# Antibody substitutions against a KaiB family protein

An arginine on a helix of the target, a circadian clock KaiB family protein, meets both a glutamate and a backbone group of the antibody Fv described here. The site around it spans helical residues, strands and nearby loops. All structures and outcomes are computed rather than measured, with changes in binding taken from a model's rating of each predicted interface.

Target sequence: MSNPQAGEEIWVFLLYVAGNSRRSVRANESLRKICDEYLRGRYTIEVIDLLEHPELAAREQIVAIPTLVRQLPLPVRKVIGDLSCEERVLAGLDLALPRCVTVSG

Starting design: VH: QVQLVQSGAEVVKPGASVKVSCKASGYYIGYHYMHWVRQAPGQGLEWIGSIEPGQGKTNYAQKFQGRATLTVDTSISTAYMELSRLRSDDTAVYYCTRLENGIYGTLSVWGKGTTVTVSS VL: DIVMTQTPLSLSVTPGQPASISCKSSQSLLYVLGINLLSWYLQKPGQSPQSLIYKASNRASGVPDRFSGSGSGTDFTLKISRVEAEDVGVYYCGQTLNNRATFGSGTKVEIK

A model of the two together, with the target as the first chain:
């Protein structure tokens, strides 16, 4: 399980968040679960907290939190807003997906 | 303003266990791997392991596999390192340190260290 | 794990003179996007380590420009163009591939 495939394409993600806001925390959790399920050993995630690095919001044109950016593979893709739905994230990242199942709390 | 605050010094007997805590402030602990590194008196830095705090995935140096246990409680923003079956050569300062994830790859924030003394 | 070999083990330097530290890794540290996951750390007497250089050549925030890093793959160098008294301490190279880490043995820098 923990043996990454050498030479396989590595997916590079940037996740822009704001502190420990509920949406930010959920986005981080969802992204890591999705990556572990679909990209096991073939991804890296850089979490960019705009409270730590406020200058990056303007420079990178981040207009909403959270924002997920797939840097690799090309082309660059962005997914903005509530990232808790697997289907939205998979579609935004151009990954094959089963039906998104939202379990009402 | 990001900082890691570690628990105080410990004096323990051989064969016992110690659990060192590391409280993160100024950021959400779930965003970054936490690493643990120790330094015996007069010696260099020795990596113990790392933990992904959300899912609990861990990596351990082979030397510590089976003796070290890393955990994180995100609800209180605290990481823990437990080391069992202590010997005198486990006497060291134990550091927690935050990995800048992704492409930065540096251990950017360090705790001040917790001295663990194993004394018979 | 990746072995980091650091030379020299110690340097005694006249103030204002340059210093150079070599770090060699047993495997390439080249990662995605052409980036080397090699950092340099300074541990001043009585203190925790602090990050000086990341990605082989990028200075961490607040680090003076007399510190520079270079190299790629398996061979890396830290240079201090003019050593000052505040630079005294032990310098470590370290790698962080695959969410693991290993460090060189350290180079103690002292003022003559």
């Amino acid at each position: 399980m923990s043996n990454p495939q050498a030479g396989e394409e590595i997916w590079v993600f940037l996740l822009y968040v704001a502190g420990n806001s509920r949406r930010s925390v959920r986005a981080n959790e969802s992204l890591r679960k999705i990556c572990d399920e679909y990209l096991r050993g073939r991804y890296t995630i850089e979490v960019i907290d705009l409270l730590e690095h406020p200058e990056l919001a303007a420079r990178e044109q981040i207009v909403a939190i959270p924002t997920l950016v797939r840097q690799l593979p090309l082309p660059v893709r962005k997914v903005i807003g509530d990232l808790s739905c697997e289907e939205r994230v998979l579609a935004g990242l151009d990954l094959a997906l089963p039906r998104c199942v939202t379990v009402s709390g | 303003q990001v900082q890691l605050v570690q628990s105080g010094a410990e004096v323990v007997k051989p064969g016992a266990s110690v659990k060192v805590s590391c409280k993160a402030s100024g950021y959400y602990i779930g965003y970054h791997y936490m690493h643990w590194v120790r330094q015996a008196p007069g010696q260099g830095l020795e990596w113990i392991g790392s933990i992904e705090p959300g899912q609990g995935k861990t990596n351990y140096a082979q030397k510590f596999q089976g003796r070290a246990t890393l955990t994180v409680d995100t609800s209180i923003s605290t990481a823990y390192m437990e080391l069992s079956r202590l010997r005198s050569d486990d006497t060291a300062v134990y550091y927690c340190t935050r990995l800048e994830n992704g492409i930065y790859g540096t251990l950017s924030v360090w705790g001040k260290g917790t001295t663990v003394t194993v004394s018979s | 794990d990746i072995v980091m070999t650091q030379t020299p083990l110690s340097l005694s330097v006249t103030p204002g003179q340059p210093a150079s530290i070599s770090c060699k890794s047993s495997q390439s540290l080249l990662y995605v996007l052409g980036i080397n996951l090699l950092s340099w750390y300074l541990q001043k007497p009585g203190q925790s380590p602090q990050s000086l250089i990341y990605k082989a050549s990028n200075r961490a925030s607040g680090v003076p420009d007399r510190f520079s890093g270079s190299g790629s793959g398996t061979d890396f160098t830290l240079k201090i163009s003019r050593v000052e008294a505040e630079d005294v301490g032990v310098y470590y190279c370290g790698q962080t591939l695959n969410n693991r880490a290993t460090f060189g043995s350290g180079t103690k820098v002292e003022i003559k």

Numbering is sequential along each chain. That arginine is target R32, and its partners are heavy-chain E52 and the backbone of heavy-chain Y31 in CDR-H1. The Y31 side chain lies against target V17, G19, N28 and V47 and hydrogen-bonds to the G19 backbone. The target has its own E52, which forms a salt bridge with heavy-chain R98. Each variant is built on, and compared with, the working design, meaning the best one so far.

## Heavy-chain G30Q

G30Q scores far below the starting design. The glycine in CDR-H1 hydrogen-bonds through its backbone to target N28, whereas the glutamine variant has no reliable pose. A side chain may crowd the helix or disfavor a backbone shape that glycine adopts easily.

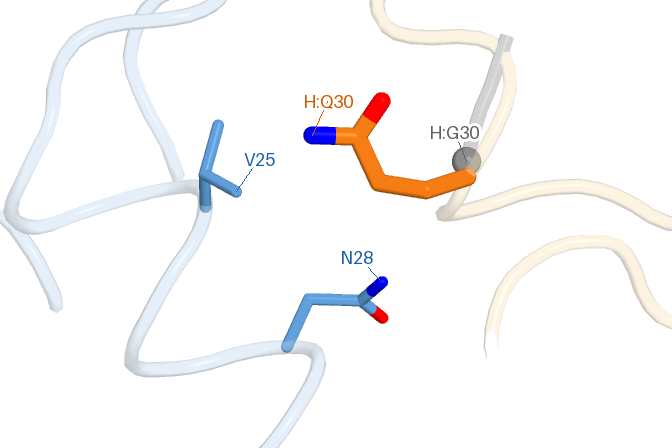
Heavy-chain G30Q laid onto the earlier pose near target V25 and N28, with the old side chain gray, the new one orange and target residues blue. Only one of the repeated predictions is pictured each time, with dashes for its possible hydrogen bonds; a bond that most other predictions lack is treated as absent in the text.

## Heavy-chain E100Y and light-chain V32P

E100Y with V32P is predicted to stabilize the complex, and both carry forward. In CDR-H3, heavy-chain E100 sits close to the like charge of target E52, while tyrosine rests on target H53 and hydrogen-bonds to it. Light-chain P32 keeps the valine's contacts with target I10 and V12. Relief of repulsion is a plausible cause, but the pose shifts and neither substitution is tested alone.

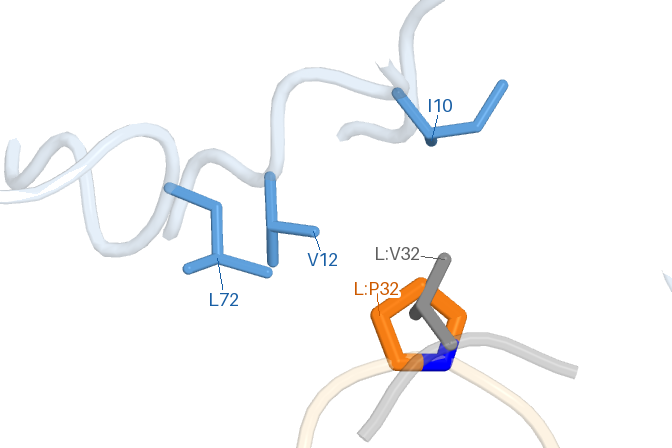
Light-chain V32P with target I10, V12 and L72.

## Heavy-chain H32Y

H32Y scores above the working design and is kept. Histidine only grazes target V47, but tyrosine packs against it and hydrogen-bonds to its backbone. The longer aromatic side chain probably suits this strand because it both covers a nonpolar residue and reaches a polar backbone group.

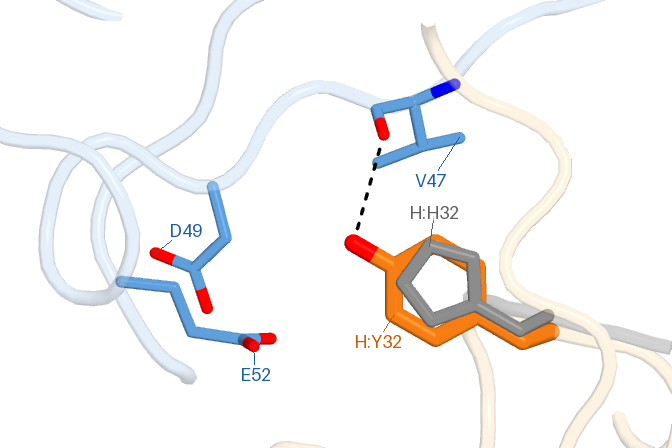
Heavy-chain H32Y with target V47, D49 and E52.

## Heavy-chain N101V and I103P

Together, N101V and I103P are predicted to destabilize the complex. Valine packs on target E46, where asparagine brushes I45, E46 and V47. Proline, like isoleucine, hardly reaches target I48 and L56. These contacts do not explain the loss, though both substitutions could restrict the CDR-H3 backbone.

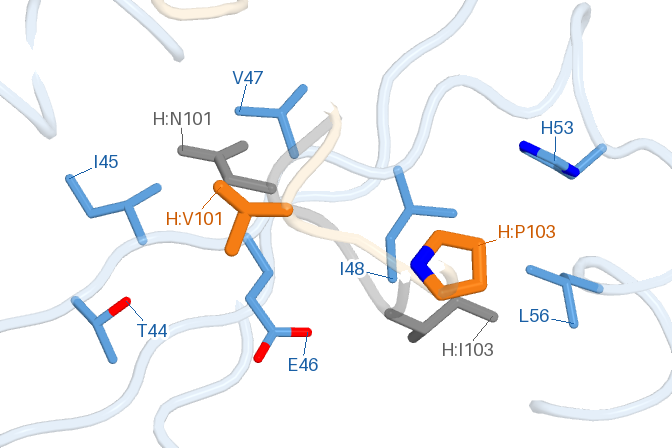
Heavy-chain N101V and I103P with target T44 to I48, H53 and L56.

## Heavy-chain Y104S

Y104S scores about level with the working design and is not adopted here. Tyrosine's packing and hydrogen bond with target H53 give way to serine's side-chain and backbone hydrogen bonds with target E46. Heavy-chain Y100 also loses its bond to H53 and engages target E46 and V47. The exchanges appear to cancel.

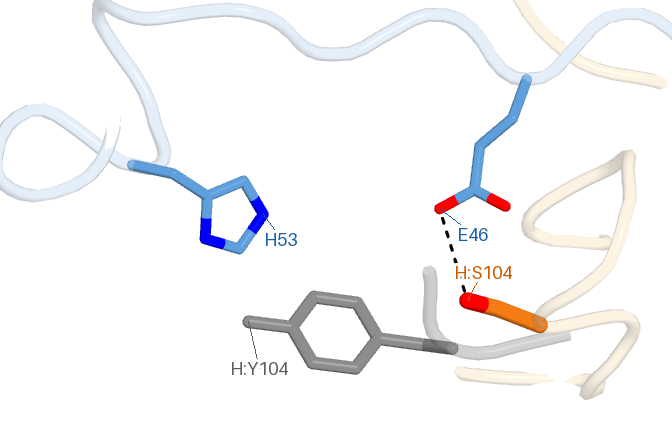
Heavy-chain Y104S with target E46 and H53.

## Heavy-chain G30R and Y31R

G30R with Y31R scores far below the working design. No dependable pose emerges to replace the glycine's bond to target N28 or the tyrosine's broad contacts. Both arginines would bring positive charge near target R32, but G30Q shows that even an uncharged substitution at position 30 can cost this much.

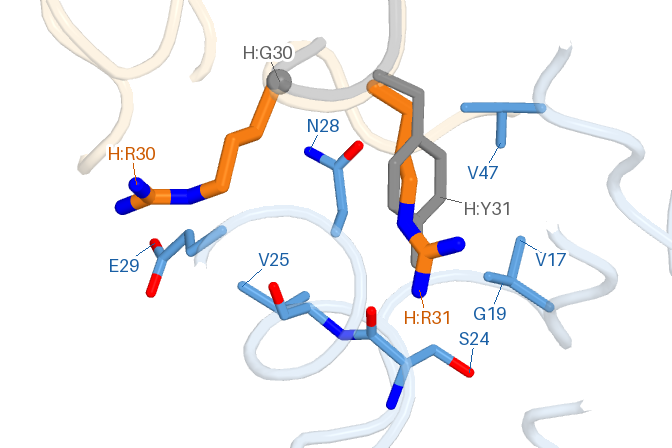
Heavy-chain G30R and Y31R laid onto the earlier pose near target V17, G19, N28 and V47.

## Heavy-chain Y28M and N101A

The model predicts that Y28M and N101A greatly destabilize the complex. Methionine keeps the tyrosine's contacts with target N20 and V25, and alanine only skims target E46. The clearer losses are in CDR-H2: heavy-chain E52 loses its salt bridge to target R32, and heavy-chain K57 loses its salt bridge to target D36 and its hydrogen bond to target Y43. Either substitution could be responsible.

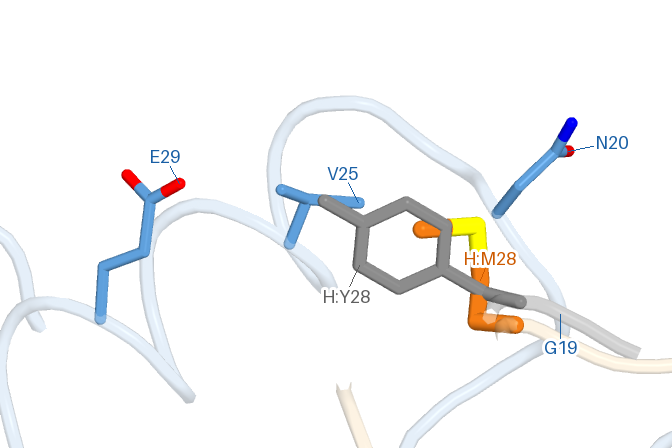
Heavy-chain Y28M with target G19, N20, V25 and E29.

## Heavy-chain Q55T

Q55T scores below the working design. Neither glutamine nor threonine holds a lasting target contact in this comparison, but nearby heavy-chain K57 loses its hydrogen bond to target Y43. The branched threonine may act indirectly, by reshaping CDR-H2.

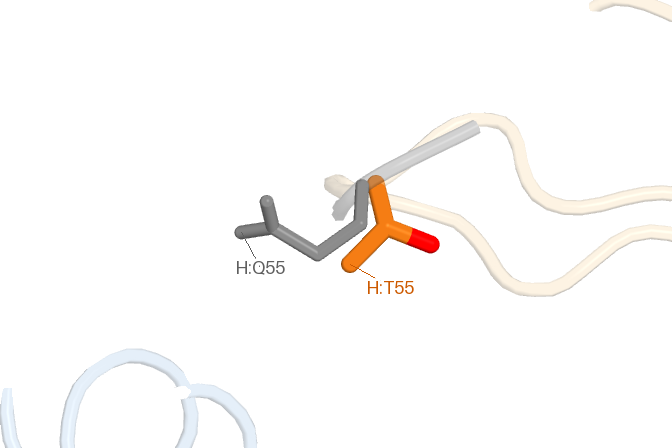
Heavy-chain Q55T, with no target residue close enough to be drawn.

## Heavy-chain N101R

N101R leaves the predicted stability essentially unchanged and is set aside. Arginine packs on target E46, which asparagine only brushes, and heavy-chain I103 gains contact with target H53. No salt bridge appears despite the opposite charges, which may be why the closer contact brings no benefit.

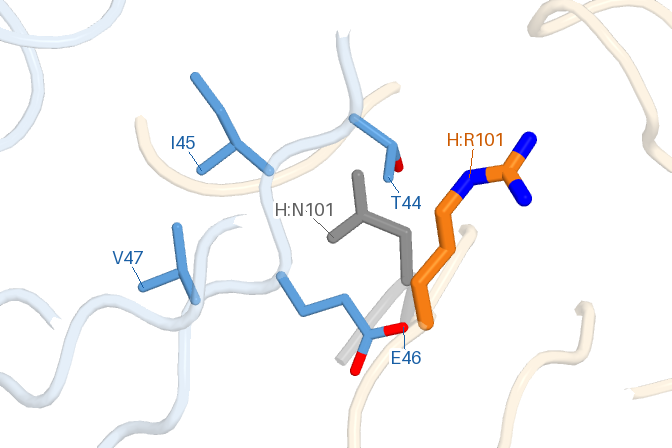
Heavy-chain N101R with target T44, I45, E46 and V47.

## Heavy-chain Y100L and Y104H

Y100L combined with Y104H is predicted to destabilize the complex. Both tyrosines pack on target H53 and hydrogen-bond to it. Leucine has no persistent contact, and histidine just reaches target E46. Unlike Y104S, this variant gives up H53 without gaining hydrogen bonds, a likely source of the loss.

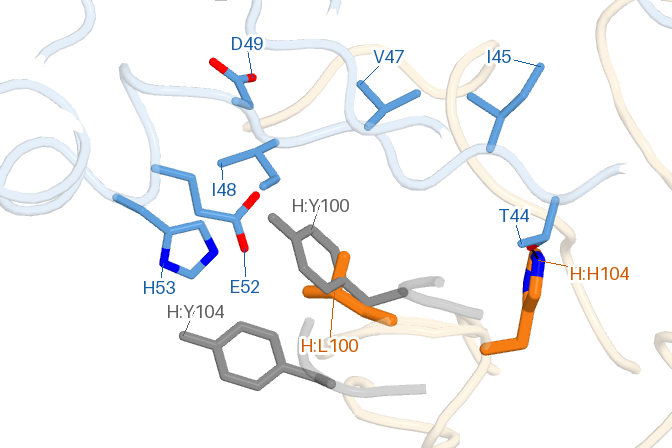
Heavy-chain Y100L and Y104H with target I45, V47, E52 and H53.

## Heavy-chain R98K and G102I

The variant carrying R98K and G102I scores far below the working design. Lysine keeps the charge but loses the salt bridge to target E52, perhaps for lack of arginine's reach. Position 102 trades a faint contact with target E46 for one with T44. The pose shifts, and heavy-chain Y31 and Y32 lose their packing on target G19 and V47, respectively. The blame cannot be divided between the substitutions.

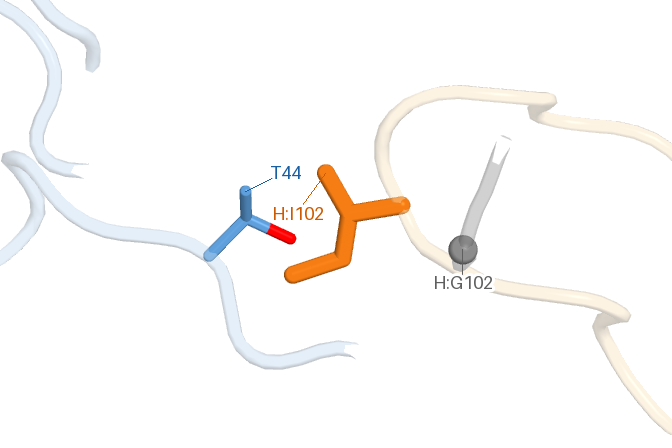
Heavy-chain G102I near target T44, with the old binder laid onto the new pose.

## Heavy-chain Y31P and G102Y

Y31P and G102Y are predicted to destabilize the complex. Of the contacts made by heavy-chain Y31, proline retains only target V47, and neighboring G30 loses its bond to target N28. Heavy-chain Y102 goes well beyond glycine, packing on target V12, L14 and E46 and bonding to E46 through its backbone. Those gains apparently cannot offset the CDR-H1 losses.

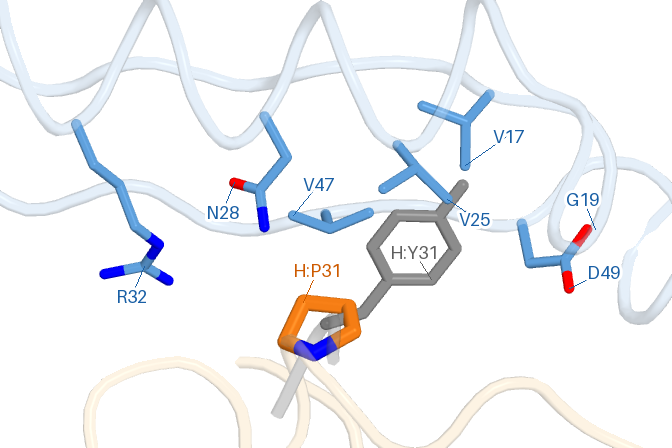
Heavy-chain Y31P with target V17, G19, N28, R32 and V47.

## Heavy-chain N101E and G102N

N101E with G102N scores below the working design. Heavy-chain N102 adds hydrogen bonds to target I45 and E46, while E101 has only marginal contact with E46. Placing an acid near that glutamate may outweigh the new bonds, although losing glycine's flexibility could also matter.

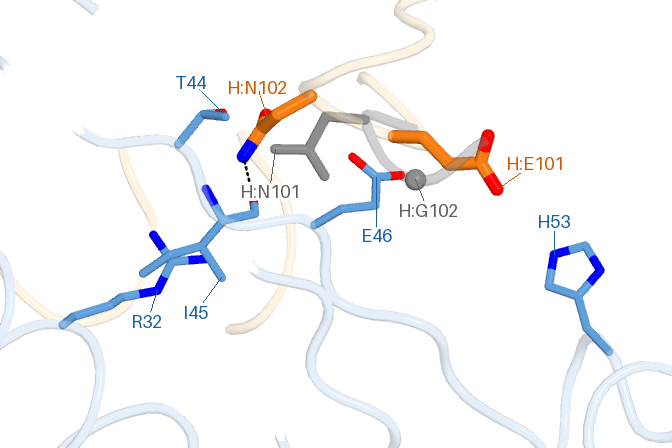
Heavy-chain N101E and G102N near target T44, I45 and E46, with the old binder laid onto the new pose.

## Heavy-chain Y31R and Y100R

Y31R and Y100R together score far below the working design. One lost tyrosine spans target V17, G19, N28 and V47, and the other contacts target H53. The arginine variant cannot be placed with confidence, so its contacts offer no explanation.

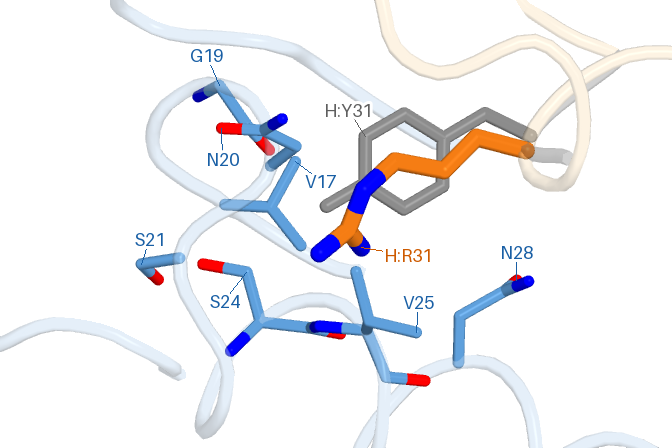
Heavy-chain Y31R laid onto the earlier pose near target V17, G19, S24 and N28.

## Heavy-chain G54S and Y104S

G54S with Y104S is predicted to stabilize the complex, and both enter the working design. Heavy-chain S104 again exchanges target H53 for hydrogen bonds to E46. In CDR-H2, S54 lightly touches target N28, E29 and R32, where glycine has no steady contact. Since Y104S alone is neutral, the gain presumably comes from G54S or from the combination.

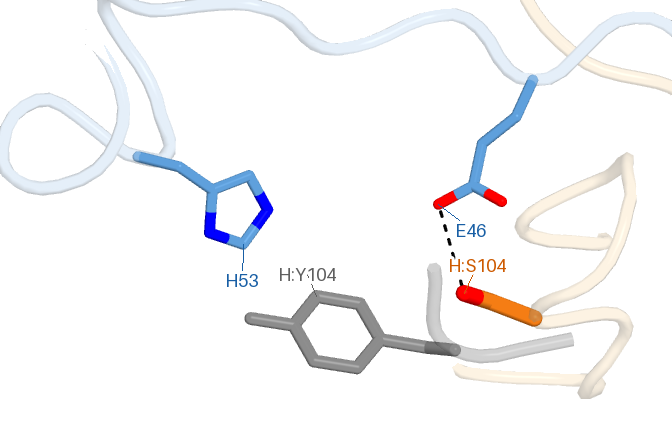
Heavy-chain Y104S with target E46 and H53.

## Heavy-chain M34I

M34I scores about the same as the working design and is not retained. Neither side chain maintains contact with the target. Heavy-chain N101 gains a hydrogen bond to the target V47 backbone and heavy-chain I103 meets target T44, without a net benefit.

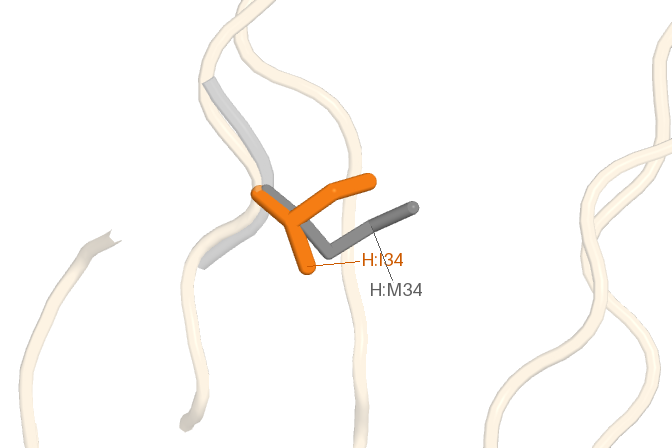
Heavy-chain M34I, with no target residue near enough to be shown.

## Heavy-chain Y31R and S54F

Y31R paired with S54F scores far below the working design. The tyrosine's contacts now include target S24, and the serine sits just off the helix at target N28, E29 and R32. Phenylalanine may be too bulky there. Every variant containing Y31R lacks a trustworthy pose, which points to that substitution, although it never appears alone.

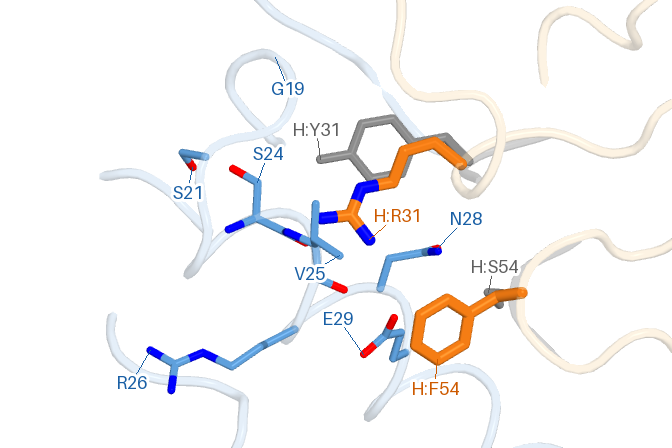
Heavy-chain Y31R and S54F laid onto the earlier pose near target G19, S24, N28 and E29.

## The resulting design

The best design carries heavy-chain H32Y, G54S, E100Y and Y104S with light-chain V32P. It scores far above the starting design, and its interface is predicted with confidence.

Final design: VH: QVQLVQSGAEVVKPGASVKVSCKASGYYIGYYYMHWVRQAPGQGLEWIGSIEPSQGKTNYAQKFQGRATLTVDTSISTAYMELSRLRSDDTAVYYCTRLYNGISGTLSVWGKGTTVTVSS VL: DIVMTQTPLSLSVTPGQPASISCKSSQSLLYPLGINLLSWYLQKPGQSPQSLIYKASNRASGVPDRFSGSGSGTDFTLKISRVEAEDVGVYYCGQTLNNRATFGSGTKVEIK

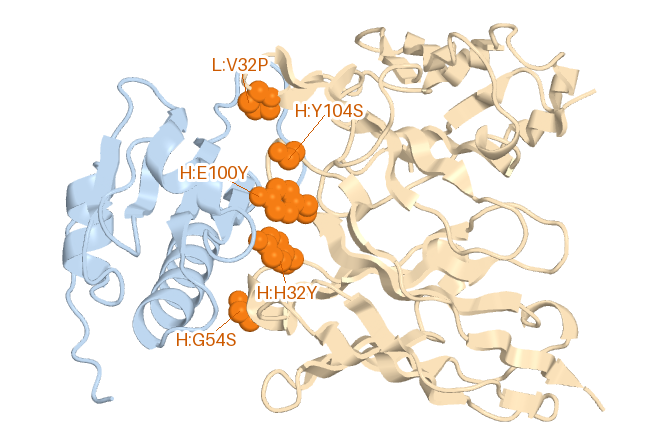
The whole final complex, with the target pale blue, the binder pale orange and side chains that differ from the start as orange spheres.

## What the predictions favor

The predictions favor glycine at heavy-chain position 30, against target N28, followed by tyrosines at 31 and 32 that combine packing with hydrogen bonds to the target backbone at G19 and V47. Heavy-chain Y28 covers target N20 and V25, while nonpolar light-chain P32 and L33 cover target I10, V12 and L72.

Complementary charges flank this core: heavy-chain E52 pairs with target R32, heavy-chain K57 with target D36, and heavy-chain R98 with target E52. The favored CDR-H2 has serine at 54 and glutamine at 55, which ends up contacting target E29 and R32. In CDR-H3, Y100 packs on target E46, while N101, the I103 backbone and S104 hydrogen-bond to target I45 or E46.

The models argue against glutamine at heavy-chain position 30 and threonine at 55. With less certainty, because the evidence comes from paired substitutions, they also disfavor replacing heavy-chain Y31, R98 or G102, and placing acidic side chains beside target E46 or E52.